A minibinder for Mini-ribonuclease 3

The target is Mini-ribonuclease 3 from Candidatus Egerieicola, possibly a single domain of the protein. Its site is a mostly helical surface, mixing nonpolar and charged side chains and bordered by a loop. The binder is a 94-residue helical protein that meets it mainly through its first and second helices.

Target sequence: MDSPKLCNPLVLAYQGDVVYELLVRRRLIETTRLGVSALHRETVKRVCAHYQSQAMEILEPMLTQEELEIYKRGRNASSHVPRHADVLEYRRATGFEALFGYLSLSGQEQRLEELFEAFWQPPQSPAKSK

Starting binder sequence: GIDEIADELYLAYFDLKVKIFELFKLILSKGDNEEALEILAKYLEYKHEFYEVVKRYDEDDDDDDDIDEFKELLEKMKKLAKRAEKVVKKLKKQ

The two are predicted to dock like this:
Amino acid sequence: MDSPKLCNPLVLAYQGDVVYELLVRRRLIETTRLGVSALHRETVKRVCAHYQSQAMEILEPMLTQEELEIYKRGRNASSHVPRHADVLEYRRATGFEALFGYLSLSGQEQRLEELFEAFWQPPQSPAKSK
Amino acid sequence: GIDEIADELYLAYFDLKVKIFELFKLILSKGDNEEALEILAKYLEYKHEFYEVVKRYDEDDDDDDDIDEFKELLEKMKKLAKRAEKVVKKLKKQ
Repeated sequence: MDSPKLCNPLVLAYQGDVVYELLVRRRLIETTRLGVSALHRETVKRVCAHYQSQAMEILEPMLTQEELEIYKRGRNASSHVPRHADVLEYRRATGFEALFGYLSLSGQEQRLEELFEAFWQPPQSPAKSK
Repeated sequence: GIDEIADELYLAYFDLKVKIFELFKLILSKGDNEEALEILAKYLEYKHEFYEVVKRYDEDDDDDDDIDEFKELLEKMKKLAKRAEKVVKKLKKQ
């Protein structure tokens, strides 16, 4: 990959979707003893647009100018909103994915982990949810 | 019932993912294509819709409103998968 910064933001967002889900699933496996069904449910909570949009509230102030530009290009790449979707959340999620895709394709694995750590929320204890 | 439709939606989503990955590989190897990029954009849109629908299904007791959303998304994913297949075949001929 010669210049990830020049990639189409939708290509970056597709890559980021894959990379981010991997990060979520790996973290859950490494830090919990969840069974398969619970692992799936906790993954679903964290890969949805709402969660990704909220993560950007934490991430945006810590981004470099270059990272912010990538995020904004991804955010601006989405022109349609699904039924029942919040437009802002959907666009922010695409920007989030473009950012993660960019960092992945440019080999910035330490920065990926740093950003992921900033917003990661471990699963709530099942015993306390009742 | 809703469980059968949810299973169908998961299967359609995974089928779509396979087809989109093939399309993605062709974008990387042959460069940008306007229709391929449009399909990729719709995939990202439907993928987020999928996780929202599945999250509500996992959190709620059975709800009739969910059935209509599942069926609508299922049809959209099936149509996009067929469209992706056609574009993949077209790009491979080039």

All structures and effects here come from prediction, and no binding has been measured. Each step makes two substitutions in the parent, the best binder so far, so their individual effects can only be inferred.

The first step changes Leu37 to Glu and Tyr51 to Trp. Leu37 rests against target Asn8, while Tyr51 lies on target Val44 and Val47 and hydrogen-bonds to Glu21. The predicted effect is negative, and the parent stays. Glu37 adds a hydrogen bond to Asn8, and Trp51 keeps the valines but loses the bond to Glu21. The bulkier ring or the new charge may be a poor fit.

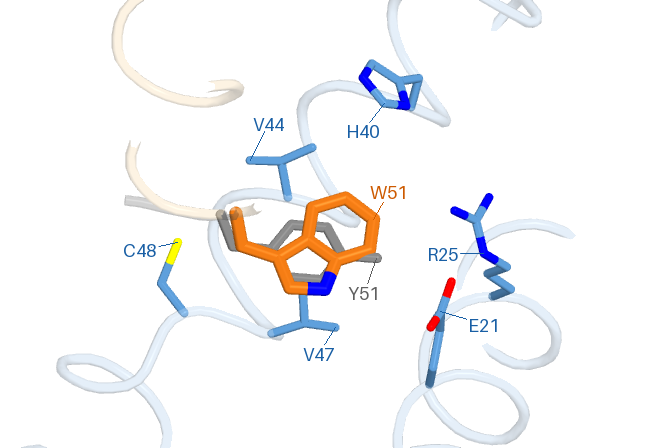
Tyr51 to Trp near target Glu21, Val44 and Val47, with the old side chain gray, the new one orange and target residues blue. Each close-up shows one of several predicted models, with close polar atoms joined by dashes; the text counts only contacts that most of the models share.

Next come Phe24 to Tyr, where the ring covers target Val11 and Tyr14, and Asp58 to Tyr, where the acid touches target Arg41. The pair is predicted to be beneficial and is carried forward. Tyr24 keeps the packing and hydrogen-bonds to target Gln15. Tyr58 lies against target His40 and Arg41, bonding to the histidine. Both probably profit from combining a broad ring with a polar tip.

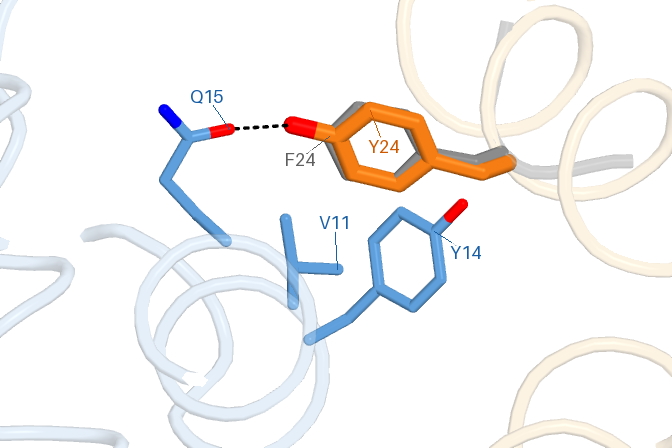
Phe24 to Tyr, with target Val11, Tyr14 and Gln15.

Lys42 to Phe and Glu45 to Ala face the target's loop, where the lysine grazes His80 and the glutamate touches Pro82. Predicted affinity rises, giving a new parent. Both new residues pack against target His80, and Ala45 also meets Pro82. Nonpolar groups may suit these rings better than charged ones, which are costly to strip of water.

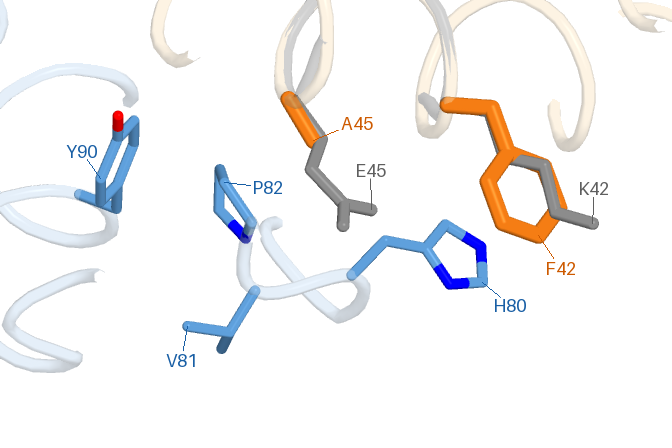
Lys42 to Phe and Glu45 to Ala, with target His80, Val81 and Pro82.

The following step changes Phe42 to Tyr, against target His80, and Leu44 to Gln, against target Ala13. It is predicted to be neutral and is not kept. Tyr42 holds the same contact, while Gln44 hydrogen-bonds to target Thr94 and Glu97. These bonds may merely offset lost nonpolar packing, including that of binder Leu40 on target Tyr14.

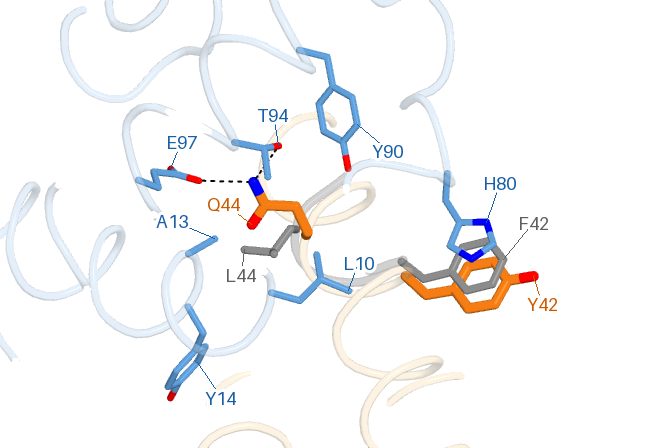
Leu44 to Gln and Phe42 to Tyr, with target Ala13, His80, Thr94 and Glu97.

Ala41 to Gly removes a methyl group from beside target Leu10, and Glu49 to Lys reverses a charge beside target Pro82. The predicted effect is positive, and both enter the parent. Gly41 makes only glancing contacts, but binder Leu44 now reaches Leu10. Lys49 packs against target Pro82 and Tyr90, with a backbone hydrogen bond to the latter. Binder Glu52 also bonds to Tyr90, and binder His48 trades its bond to target Glu97 for one to Thr94. The helix may be settling more snugly.

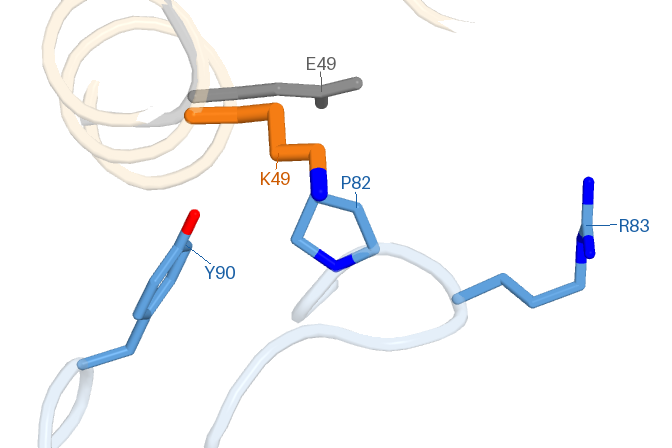
Glu49 to Lys, with target Pro82, Arg83 and Tyr90.

Lys49 to Asp, at that contact with target Pro82 and Tyr90, is then combined with Val54 to Met, which faces target Val44. Predicted affinity falls, so the parent stands. Asp49 leaves Tyr90 and bonds to the backbone of target Arg83, while Met54 only brushes Val44. Either loss of packing could be responsible.

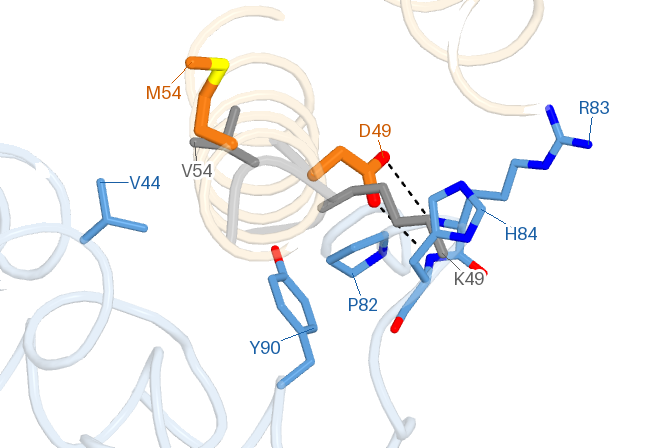
Lys49 to Asp and Val54 to Met, with target Val44, Pro82, Arg83 and Tyr90.

Another step pairs Lys49 to Asp with Glu38 to Asp, whose original side chain skims target His80. This is expected to reduce affinity and is discarded. Asp38 hydrogen-bonds to His80, and Asp49 to the backbone of target Arg83 and His84. However, binder positions 49 and 52 both let go of target Tyr90, and the extra loop contacts apparently do not compensate.

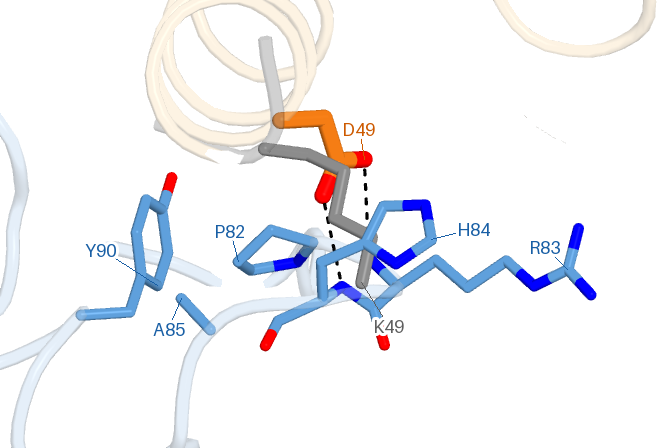
Lys49 to Asp, with target Pro82, Arg83, His84 and Tyr90.

Phe42 to Leu and Tyr43 to Val replace rings that lie on target His80 and Tyr14, respectively. The pair is predicted to be strongly deleterious and is dropped. Leu42 still reaches His80, but Val43 has no lasting contact with the target. Uncovering Tyr14 is a likely cause, and β-branched valine is also a poor helix former.

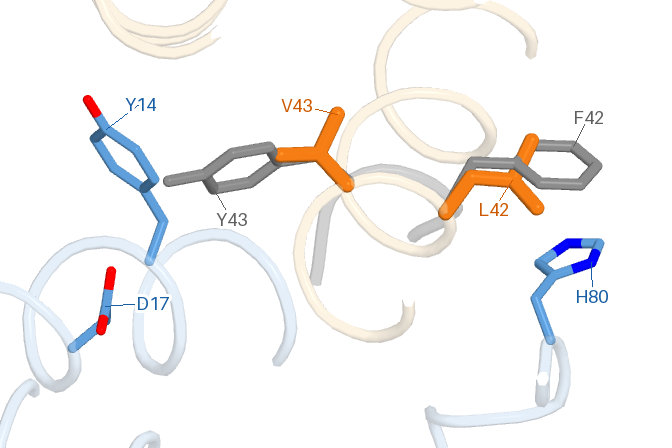
Phe42 to Leu and Tyr43 to Val, with target Tyr14, Asp17 and His80.

Tyr24 to Glu alters the residue spanning target Val11, Tyr14 and Gln15, and comes with Glu38 to Asp at the edge of target His80. The predicted effect is negative, leaving the parent in place. Asp38 again bonds to His80. Glu24 loses the bond to Gln15 and sets a charge against Val11 and Tyr14, which probably prefer a ring.

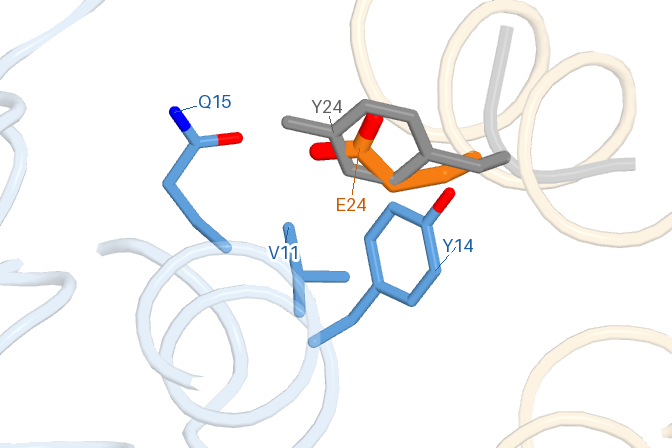
Tyr24 to Glu, with target Val11, Tyr14 and Gln15.

The next substitutions are Phe21 to Leu, in marginal contact with target Tyr14, and Ala45 to Lys, against target His80. Predicted affinity falls, and neither is retained. Leu21 stays marginal. Lys45 gives up His80 and only grazes target Val81 and Tyr90, while binder Lys49 loses target Pro82. A long, charged chain may crowd the loop here.

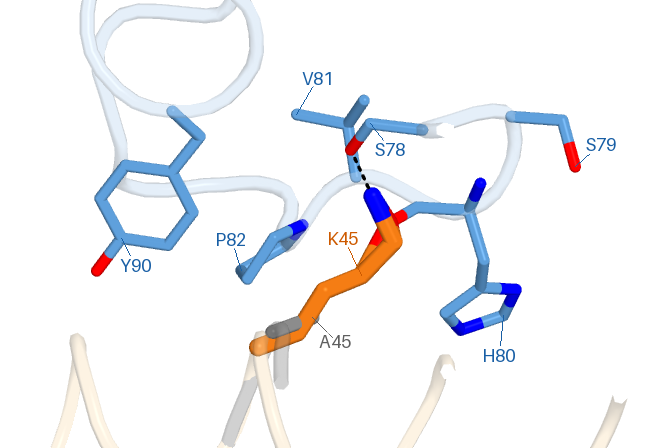
Ala45 to Lys, with target His80, Val81, Pro82 and Tyr90.

Phe21 to Leu recurs alongside Tyr51 to His, where the tyrosine bonds to target Glu21 and covers Val44, Val47 and Cys48. Predicted affinity is essentially unchanged, as is the parent. His51 keeps only Val47 and Cys48, which seems to suffice. The apparent tolerance of Leu21 also points to Lys45 as the earlier liability.

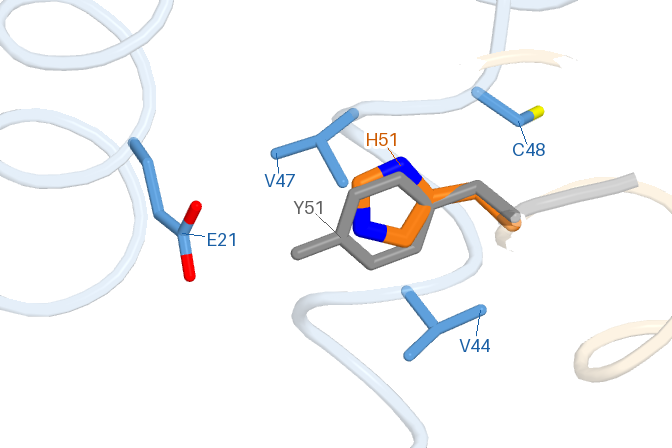
Tyr51 to His, with target Glu21, Val44, Val47 and Cys48.

Tyr51 to Phe removes the hydroxyl that bonds to target Glu21, and Glu72 to Trp removes a salt bridge to target Arg83. The step is predicted to be neutral and is not adopted. Phe51 preserves the packing, and Trp72 lies against target Pro82 and Arg83. Neither polar link appears essential, although the new packing could mask a loss.

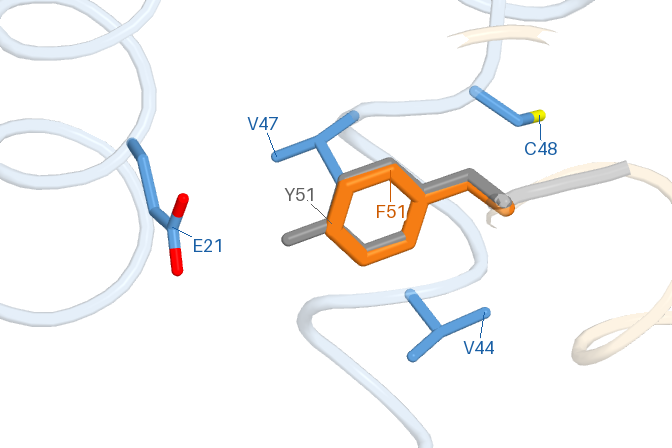
Tyr51 to Phe, with target Glu21, Val44, Val47 and Cys48.

Binder Tyr10 packs against and hydrogen-bonds to target His40, and Leu37 touches target Asn8. Changing Tyr10 to Leu and Leu37 to Phe is expected to reduce affinity, so the parent remains. Phe37 extends to target Val11, but the leucine at position 10 makes no stable contact. Losing that hold on His40 plausibly outweighs the added packing.

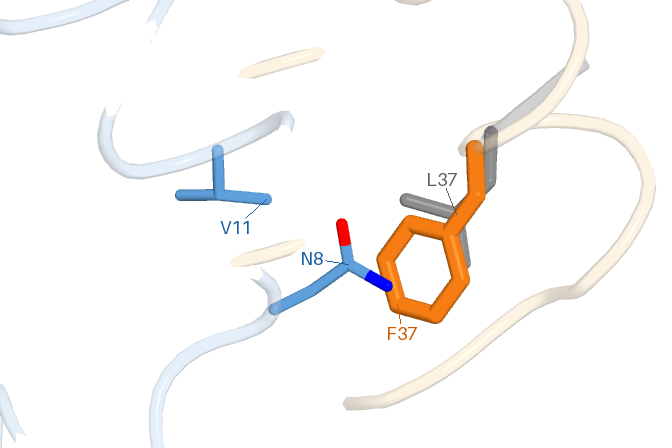
Leu37 to Phe, with target Asn8 and Val11.

Lys49 to Asp and Glu52 to Asp shorten two residues that engage target Tyr90. The predicted effect is negative, and the pair is set aside. Asp49 keeps only target Pro82, and Asp52 scarcely reaches target His84. Contact with Tyr90 again appears to need longer side chains.

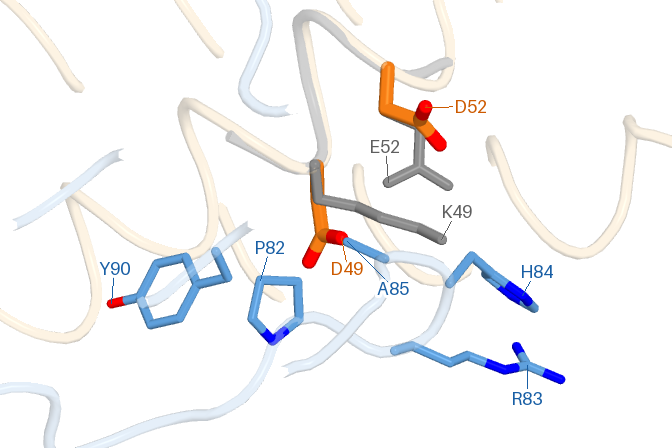
Lys49 to Asp and Glu52 to Asp, with target Pro82, His84 and Tyr90.

Phe42 to Ala trims the ring on target His80, while Lys49 to Leu replaces the chain lying across target Pro82 and Tyr90. This is predicted to be deleterious and is not carried forward. Ala42 still touches His80, presumably over less area. Leu49 keeps Pro82 and the backbone bond but no longer packs on Tyr90. Thinner coverage at either position could explain the result.

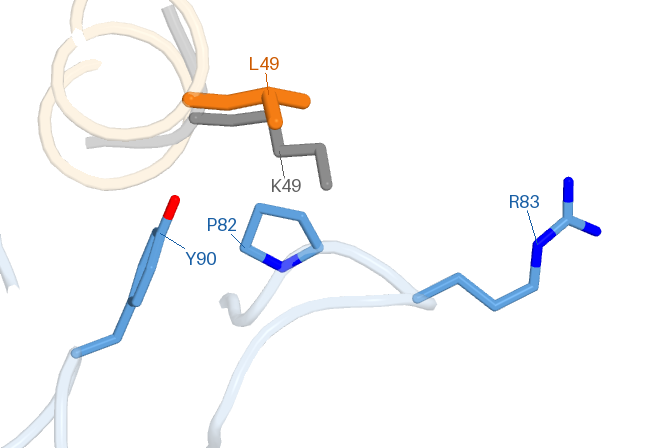
Lys49 to Leu, with target Pro82, Arg83 and Tyr90.

Leu28 to Ile, at the fringe of target Val11, is tested with Leu37 to Lys, beside target Asn8. Predicted affinity falls, and the parent is kept. Ile28 remains peripheral, and Lys37 makes only faint contact with target Asn8 and Leu10. Every step replacing Leu37 has fared worse, suggesting that leucine fits well, though none changes it alone.

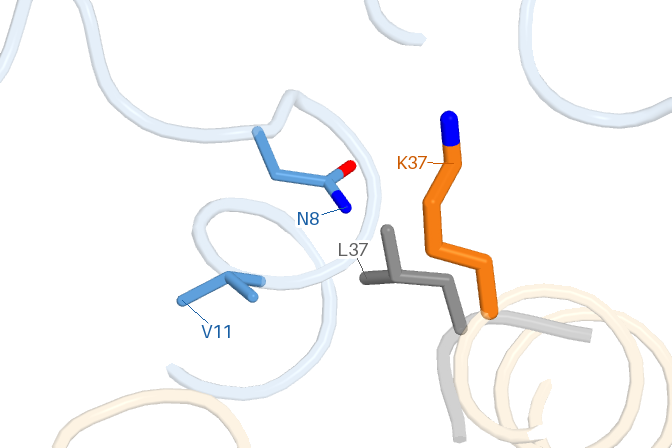
Leu37 to Lys, with target Asn8 and Val11.

The best design therefore carries Phe24 to Tyr, Ala41 to Gly, Lys42 to Phe, Glu45 to Ala, Glu49 to Lys and Asp58 to Tyr. It is predicted to bind far better than the starting binder, and its interface is modelled with confidence.

Final binder sequence: GIDEIADELYLAYFDLKVKIFELYKLILSKGDNEEALEILGFYLAYKHKFYEVVKRYYEDDDDDDDIDEFKELLEKMKKLAKRAEKVVKKLKKQ

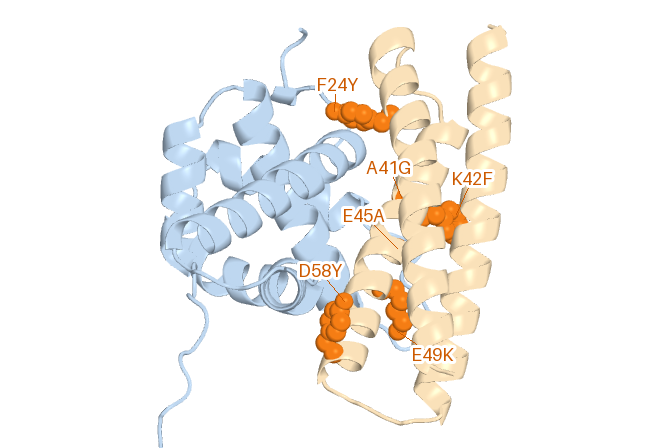
The final complex, with the target pale blue, the binder pale orange and side chains that differ from the start as orange spheres.

For this target, the predictions favor aromatic cover at several points: binder Tyr24 and Tyr43 around target Tyr14, Tyr10 and Tyr58 at target His40, and Phe or Tyr at position 42 against target His80. Near the loop they favor small residues at binder positions 41 and 45, with the long chains of Lys49 and Glu52 reaching target Tyr90. Position 51 accepts Tyr, Phe or His over target Val47 and Cys48, and Leu is preferred at 37. The binder's Lys47 salt bridges to target Asp17 and Glu97 persist but are untested.

The predictions argue against losing the rings at binder positions 10, 24, 42 and 43, placing Lys at 45, or putting Asp at 49, though all these judgments rest on paired substitutions. New hydrogen bonds do not appear to help when they come at the expense of packing.